# Substitutions in a minibinder against acyl-coenzyme A thioesterase 13

The target is acyl-coenzyme A thioesterase 13 from Protostomia.

Target sequence: MSSARNGFNFLKQVVKARTEAKTFDNVLQGIRVISGGEGRCSCEMKVKEDHQNAGGTLHGGVTATLVDMVSTWALMTTGREVPGVSVDLSVSYMKPVRVGEDIVIDADTLKIGKTLAFCSVDIKHKNTGALIAQGKHTKYVG

Starting binder sequence: GIVKIKAKTRTARRLARELQENGIRVDANAEETNMPQAKKAALKLANSPQFYTIAALVYKLMRELQ

Modelled complex:
């Protein structure tokens, strides 16, 4: 069994521990890790009723939390020490997604500099591949 | 418990030291690194401000054991 398999299993355990903790991260409970390693993390999640806005679609705040957290998990897989401080978090919202639909969240570490790490996140509808949102996350690492 | 790490390389010694600095108790003179123990120790700190730092160090230790 390769080191990549051991790393993936640990990433799943990290995600479970964080999303089951009594913190805001709990809003993502039920999220599943599809793949991860080498600065990447891909997750899948069903949009549930407690994720919805007043109009019955995925709340923009949950989308921002997905950008924040899945990119942090991606950054962790580089092995770089990752403090919990965000410098910039941005999200472009492109398409709604309704309760009961599944989304895929793909995060990638674009660059790790001396003081800043830069990550990108794409969120897509699982069944159609339609782009739901795109985010950027800049974290202080120095 | 005390996390057992075989810290024979410069990288493994650095990782063991950094884990200690972040609150993990480490025996750096072990014959073998106990990765399950290291992962469990990190996961117990899931609510710590240092959690992602510790998790990343454990991830890197895992890669060094190839």
């Amino acid at each position: 069994m390769s080191s990549a398999r051991n790393g993936f299993n640990f990433l799943k355990q990290v995600v479970k521990a964080r999303t089951e903790a009594k913190t805001f991260d709990n809003v993502l409970q039920g999220i599943r890790v599809i793949s991860g390693g080498e600065g990447r993390c891909s997750c899948e999640m069903k949009v549930k009723e407690d994720h919805q806005n007043a109009g019955g679609t995925l709340h923009g705040g949950v989308t921002a939390t997905l950008v924040d957290m899945v990119s942090t998990w991606a950054l962790m897989t580089t092995g770089r020490e990752v403090p919990g401080v965000s410098v910039d978090l941005s999200v472009s919202y492109m398409k709604p997604v309704r309760v009961g639909e599944d989304i895929v969240i793909d995060a990638d570490t674009l660059k790790i500099g001396k003081t800043l790490a830069f990550c990108s996140v794409d969120i897509k509808h699982k069944n159609t591949g339609a782009l739901i949102a795109q985010g950027k996350h800049t974290k202080y690492v120095g | 418990g005390i996390v057992k790490i075989k810290a024979k390389t410069r990288t493994a010694r650095r990782l063991a030291r950094e884990l200690q600095e972040n609150g993990i108790r480490v025996d750096a003179n072990a014959e073998e690194t106990n990765m399950p123990q290291a992962k469990k120790a990190a996961l117990k700190l899931a609510n710590s401000p240092q959690f992602y730092t510790i998790a990343a160090l454990v991830y890197k230790l895992m890669r060094e054991l190839q």

Every structure and outcome described here comes from a model's prediction, not from an experiment.

Mutant 1. Problem: The starting binder, the first baseline, takes glutamate 18 to threonine, leucine 43 to lysine, asparagine 47 to methionine and alanine 56 to threonine. Its Glu18 lies near the target's like-charged Glu81, Leu43 rests against Phe10, Gln13 and Val14, Asn47 hydrogen-bonds to Arg18, and Ala56 meets Gly79. State how the predicted interaction changes. Solution: It is diminished, and the baseline stays. Met47 reaches the target's Ala21 and Thr23, and Thr56 adds Glu81, but Thr18 and Lys43 make no lasting contact. The binder's Lys39 and Ala55 also lose target Phe10, so poorer hydrophobic packing probably outweighs the gains.

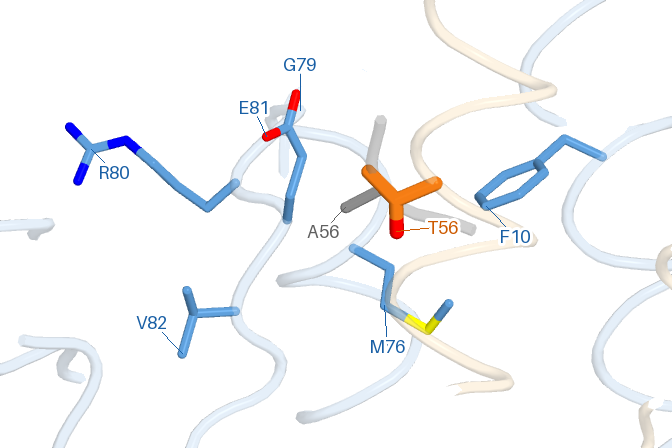
Alanine 56 to threonine, with the old side chain gray, the new one orange, and target residues including Gly79 and Glu81 blue. In every panel, a dashed line is a polar contact in that particular model; only those that persist from model to model count as bonds in the text.

Mutant 2. Problem: In the binder's third helix, Ala55 contacts the target's Phe10 and Met76, and Val58 also meets Phe10. With alanine 55 to phenylalanine and valine 58 to isoleucine, would the binder be expected to hold on more firmly? Solution: No, much less firmly, and neither substitution is kept. The model finds no reliable placement for the binder. Both side chains grow, so crowding around target Phe10 is plausible, particularly where a ring replaces a methyl group.

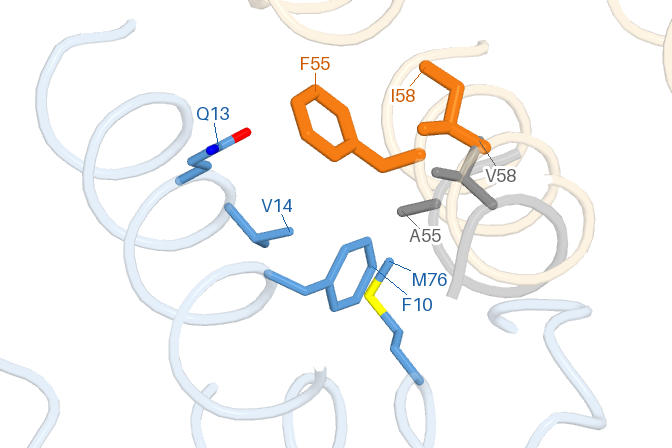
Alanine 55 to phenylalanine and valine 58 to isoleucine, with target Phe10, Val14 and Met76.

Mutant 3. Problem: Near the binder's C-terminus, Met62 lies against the target's Asn6, Gly7 and Phe10, and Gln66 hydrogen-bonds to Ser3. Comment on whether methionine 62 to glutamate with glutamine 66 to arginine favours or disfavours binding. Solution: The pair favours predicted binding, and this mutant becomes the baseline. Glu62 hydrogen-bonds to target Asn6, while Arg66 touches Ser3 without the former bond. A polar partner may suit Asn6, although the two effects cannot be separated.

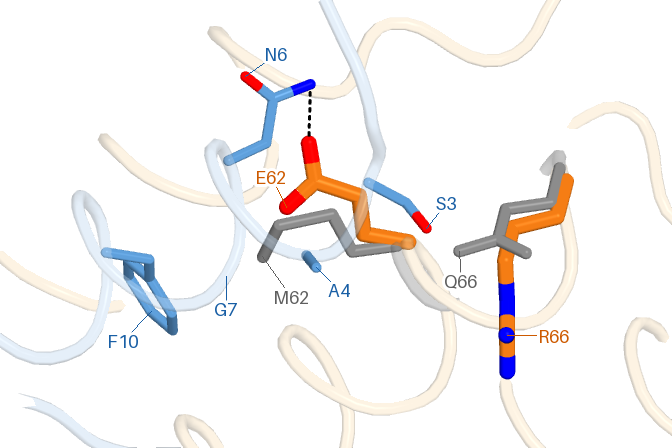
Methionine 62 to glutamate and glutamine 66 to arginine, with target Ser3, Asn6 and Phe10.

Mutant 4. Problem: The binder's loop residue Ala46 touches target Ala17 and makes a backbone hydrogen bond to Arg18, while Arg66 touches Ser3. Is a mutant with alanine 46 to leucine and arginine 66 to glutamine worse at binding than the baseline? Solution: No, it is predicted to be better, and both substitutions carry forward. Leu46 keeps the old contacts and adds packing against target Arg18, and Gln66 stays on Ser3. Elsewhere, target Glu81 gains a salt bridge with binder Arg14 and is no longer close to binder Glu18, though binder Glu62 and Arg63 lose hydrogen bonds. Better packing and charge pairing may both contribute.

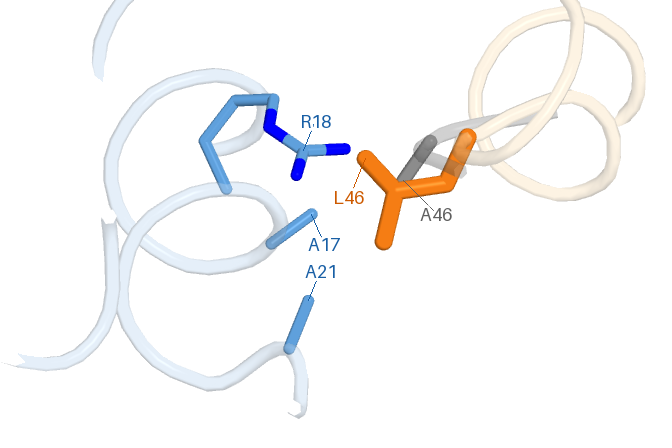
Alanine 46 to leucine, with target Ala17, Arg18 and Ala21.

Mutant 5. Problem: The binder's Ala42 grazes target Phe10, Leu43 and Ala55 press against that ring, and Leu46 meets Ala17 and Arg18. What is the binding outcome of alanine 42 to leucine, leucine 43 to valine, leucine 46 to glutamine and alanine 55 to leucine? Solution: A large predicted reduction, so the baseline stands. No dependable bound arrangement emerges. As in mutant 2, position 55 grows, which suggests limited room there, but any of the four could be responsible.

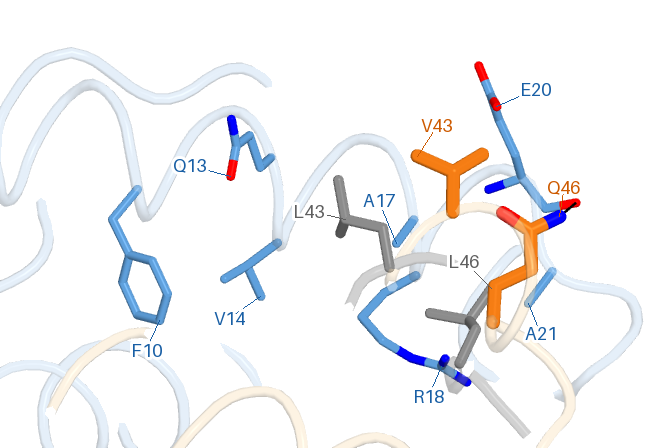
Leucine 46 to glutamine and leucine 43 to valine, with target Phe10, Val14, Ala17 and Arg18.

Mutant 6. Problem: The binder's loop residue Asn47 now only brushes target Arg18, and Tyr59, in the third helix, contacts Gly7 and Thr77. True or false: asparagine 47 to lysine with tyrosine 59 to leucine would boost affinity. Solution: False; predicted affinity goes down, and the baseline is unchanged. Lys47 also just brushes Arg18, while Leu59 meets the target's Gly7, Phe10 and Met76. The salt bridge from binder Arg63 to target Glu38 disappears, which may contribute to the decline.

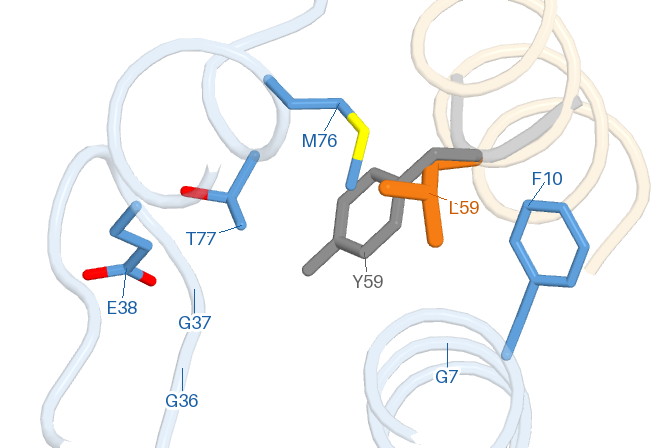
Tyrosine 59 to leucine, with target Gly7, Phe10, Glu38, Met76 and Thr77.

Mutant 7. Problem: In the binder's second helix, Lys39 lies against target Phe10 and Ala42 scarcely reaches it. State how lysine 39 to serine with alanine 42 to valine alters the interaction. Solution: The modelled interaction is greatly diminished, and the mutant is dropped. Both new residues touch Phe10, so the contacts do not explain the loss. Lysine's long hydrocarbon stem may cover the ring better than serine can, or the new residues may support the helix less well.

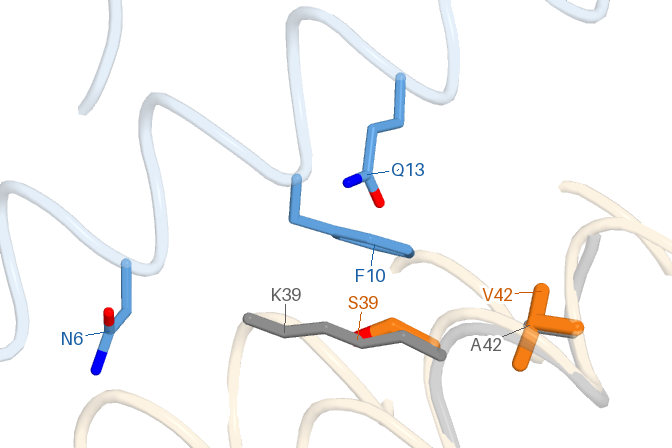
Lysine 39 to serine and alanine 42 to valine, with target Asn6, Phe10 and Gln13.

Mutant 8. Problem: The binder's Pro36 has no stable target contact, Leu46 meets the target's Ala17 and Arg18, Asn47 grazes Arg18, and Tyr59 touches Gly7 and Thr77. With proline 36 to glutamate, leucine 46 to alanine, asparagine 47 to lysine and tyrosine 59 to leucine, would the binder hold on more firmly? Solution: Yes, more firmly in the prediction, and this is the new baseline. Glu36 stays clear of the target, Ala46 keeps the backbone bond to Arg18, Lys47 skims Arg18 and the adjoining loop, and Leu59 contacts Gly7, Phe10 and Met76. New hydrogen bonds join binder Ser48 to target Arg18 and binder Tyr52 to target Asp25. Only positions 36 and 46 distinguish this from mutant 6, so one or both reverse that outcome, perhaps by letting the second helix and its loop settle differently.

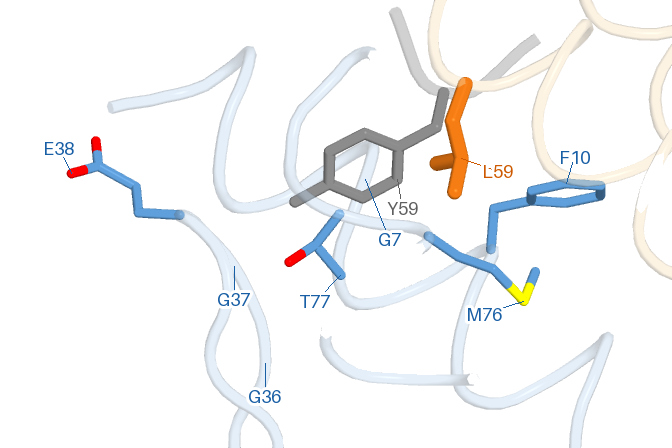
Tyrosine 59 to leucine, with target Gly7, Phe10, Met76 and Thr77.

Mutant 9. Problem: The binder's Lys39 and Leu59 both contact target Phe10, with Leu59 also meeting Gly7 and Met76. Is a mutant with lysine 39 to isoleucine and leucine 59 to phenylalanine worse at binding than the baseline? Solution: Yes, it is computed to be far worse and is set aside. Ile39 still touches Phe10, and Phe59 adds the target's Leu11 and Thr77. However, both hydrogen bonds gained in mutant 8 vanish, suggesting that the extra packing comes with a poorer fit elsewhere.

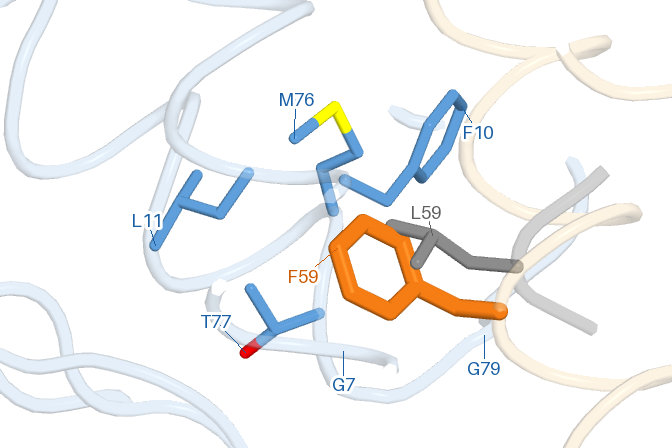
Leucine 59 to phenylalanine, with target Phe10, Leu11, Met76 and Thr77.

Mutant 10. Problem: The binder's Leu43 covers the target's Phe10, Gln13 and Val14, and Phe51, in the third helix, lies against Val14 and Arg18. What is the binding outcome of leucine 43 to aspartate with phenylalanine 51 to aspartate? Solution: A steep predicted reduction, leaving the baseline in place. The binder can no longer be positioned with confidence. Short, charged side chains are costly to strip of water and probably cannot replace hydrophobic ones on this largely nonpolar helix face.

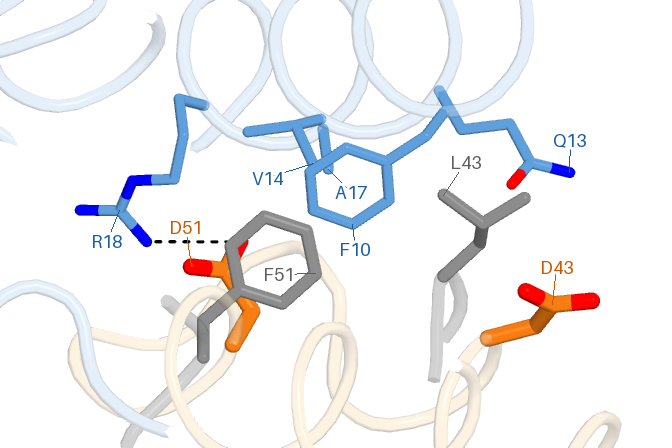
Leucine 43 to aspartate and phenylalanine 51 to aspartate, with target Phe10, Val14 and Arg18.

Mutant 11. Problem: The binder's Leu43, Phe51 and Ala55 all contact target Val14, and Lys60 forms a salt bridge with Glu81. True or false: leucine 43 to valine, phenylalanine 51 to tyrosine, alanine 55 to serine and lysine 60 to methionine would together boost affinity. Solution: False; expected affinity falls sharply, and none is kept. None of the new residues holds a consistent target contact. Shortening one hydrophobic side chain, adding two hydroxyls and removing a charge may together dislodge this face of the binder.

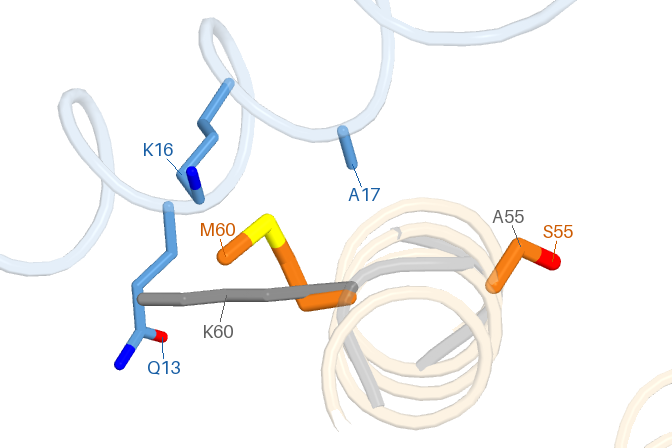
Lysine 60 to methionine and alanine 55 to serine, with the old binder laid onto the new pose beside target Gln13, Lys16 and Ala17.

Mutant 12. Problem: The binder's Tyr52, in the third helix, nestles among the target's Val14, Arg18, Met69, Trp73 and Met76, hydrogen-bonding to Asp25 and Trp73. Its Leu43 covers Phe10, Gln13 and Val14. State how leucine 43 to tyrosine with tyrosine 52 to methionine alters the interaction. Solution: The predicted interaction is severely diminished, and the baseline holds. Tyr43 touches only the target's Gln13 and Ala17. Met52 meets Val14, Arg18, Met76 and Pro83 but makes neither hydrogen bond. Lost polar anchoring and displaced packing are both plausible causes.

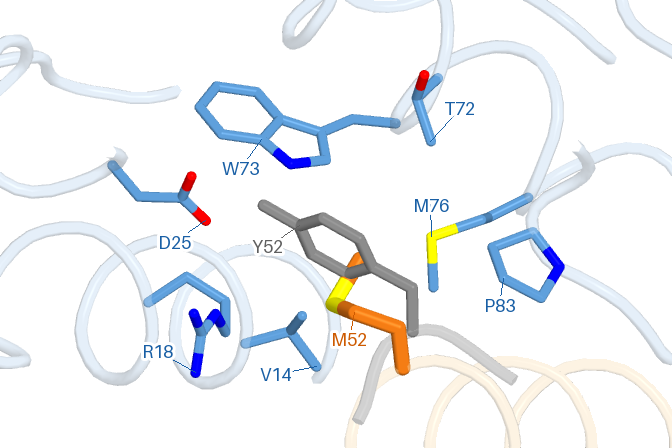
Tyrosine 52 to methionine, with target Arg18, Asp25, Trp73 and Met76.

Mutant 13. Problem: The binder's Arg14, in the first helix, and Lys60 form salt bridges with target Glu81, Val58 touches Phe10, and Arg63 hydrogen-bonds to the Thr77 backbone. With arginine 14 to alanine, valine 58 to alanine, lysine 60 to asparagine and arginine 63 to histidine, would the binder hold on more firmly? Solution: No, it is modelled to hold about as firmly, so the baseline stays. Ala14 loses contact, Ala58 still reaches target Phe10, and His63 meets Gly79. Asn60 hydrogen-bonds to the target backbone at Arg80 and Glu81, possibly offsetting the lost salt bridges.

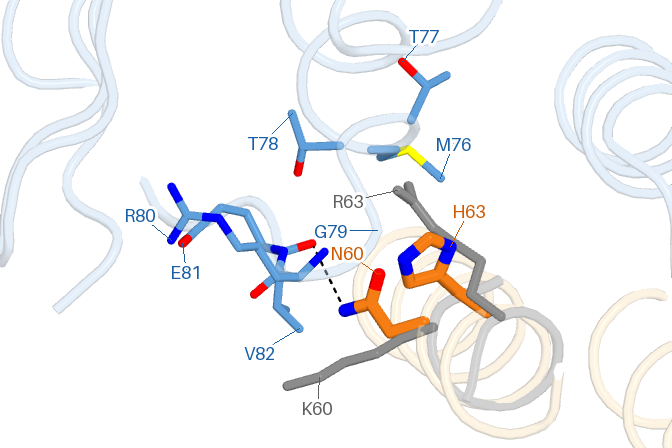
Lysine 60 to asparagine and arginine 63 to histidine, with target Thr77, Gly79, Arg80 and Glu81.

Mutant 14. Problem: The binder's Tyr52 bonds to the target's Asp25 and Trp73, and Ala56 rests against Glu81. Comment on whether tyrosine 52 to aspartate with alanine 56 to glycine favours or disfavours binding. Solution: The pair strongly disfavours predicted binding and is discarded. Asp52 forms a salt bridge with target Arg18 and touches Met76, while Gly56 only skims Met76 and Gly79. The charge pair apparently cannot replace tyrosine's ring and hydroxyl, and glycine may also loosen the helix.

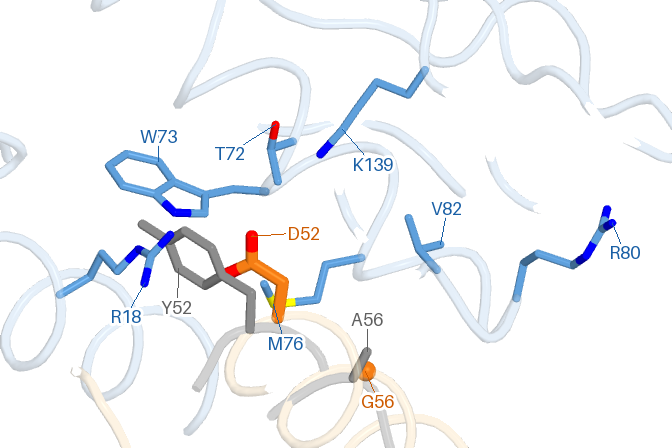
Tyrosine 52 to aspartate and alanine 56 to glycine, with target Arg18, Trp73 and Met76.

Mutant 15. Problem: The binder's Leu43 sits on the target's Phe10, Gln13 and Val14, and Tyr52 links to Asp25 and Trp73. Is a mutant with leucine 43 to phenylalanine and tyrosine 52 to leucine worse at binding than the baseline? Solution: Yes, far worse by prediction, and it is not retained. Phe43 keeps leucine's partners and adds target Ala17, but Leu52 reaches only Met76 and Pro83. Every tyrosine replacement also loses the bond from binder Ser48 to target Arg18. This points to Tyr52 as an anchor, although it is never changed alone.

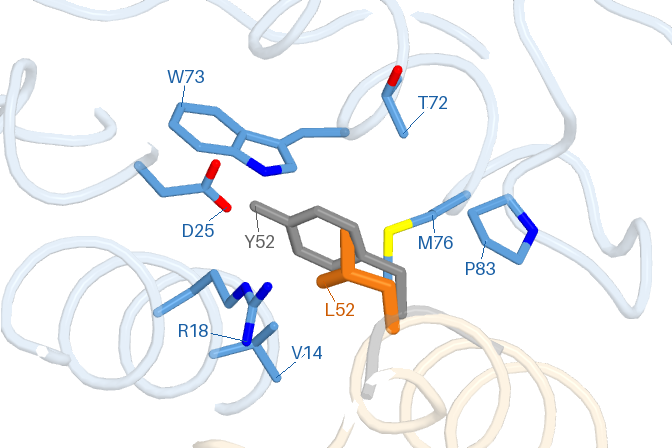
Tyrosine 52 to leucine, with target Asp25, Trp73, Met76 and Pro83.

Mutant 16. Problem: The binder's Val58 touches target Phe10, and Leu59 meets Gly7, Phe10 and Met76. True or false: valine 58 to isoleucine with leucine 59 to phenylalanine would boost affinity. Solution: False; computed affinity stays about level, and the baseline remains. Ile58 keeps Phe10 and Phe59 adds the target's Leu11 and Thr77, while binder Lys60 loses its salt bridge. This tolerance suggests that Phe55 is the main problem in mutant 2, and Ile39 in mutant 9.

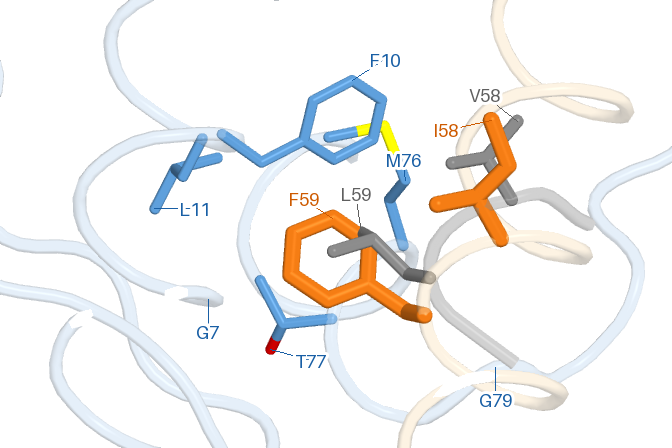
Leucine 59 to phenylalanine and valine 58 to isoleucine, with target Phe10, Leu11 and Met76.

Mutant 17. Problem: In the binder's third helix, Thr53 grazes the target's Val82 and Pro83, while Lys60 touches Gly79 and pairs with Glu81. What is the binding outcome of threonine 53 to methionine with lysine 60 to tyrosine? Solution: No meaningful predicted shift, so the baseline is kept. Met53 packs against target Val82, and Tyr60 lies along that loop, hydrogen-bonding to the backbone of Leu75, Met76 and Glu81. These gains may simply balance the salt bridges to Glu81 lost from binder positions 14 and 60.

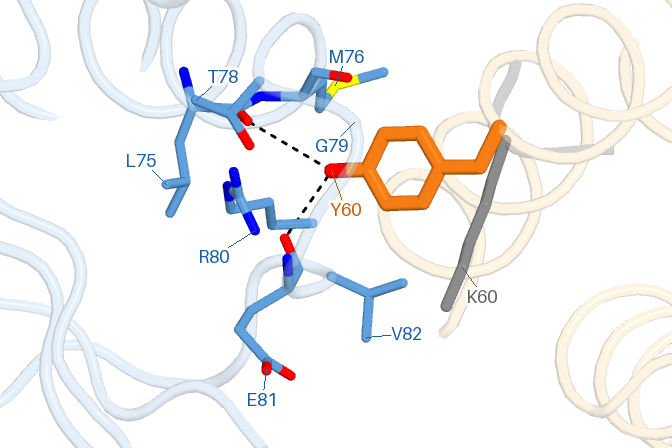
Lysine 60 to tyrosine, with target Leu75, Met76, Glu81 and Val82.

The best design overall is mutant 8, which has a confidently modelled interface and is predicted to bind far better than the start. Its net substitutions are proline 36 to glutamate, asparagine 47 to lysine, tyrosine 59 to leucine and methionine 62 to glutamate.

Final binder sequence: GIVKIKAKTRTARRLARELQENGIRVDANAEETNMEQAKKAALKLAKSPQFYTIAALVLKLERELQ

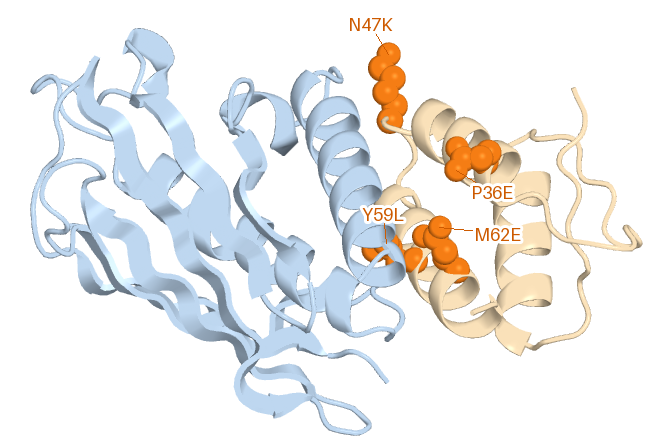
The whole final complex, with the target pale blue, the binder pale orange and the side chains that differ from the start as orange spheres.

The predictions favour a binder that covers the target's Phe10 and Val14 with closely fitted nonpolar groups: leucine at 43, phenylalanine at 51, a small alanine at 55 and probably the long stem of lysine at 39. They also favour tyrosine at 52, which packs near the target's Met76 while bonding to Asp25 and Trp73, and a loop at 46 to 48 that offers backbone hydrogen bonds to target Arg18.

Binder positions 58 and 59 accept hydrophobic side chains of different sizes, and position 60 can meet the target's Glu81 loop through either a positive charge or hydrogen bonds to its backbone. Since the substitutions come in groups, these preferences are inferences. On that footing, the predictions argue against bulk at 55, charge at 43 or 51, and replacing Lys39 or Tyr52.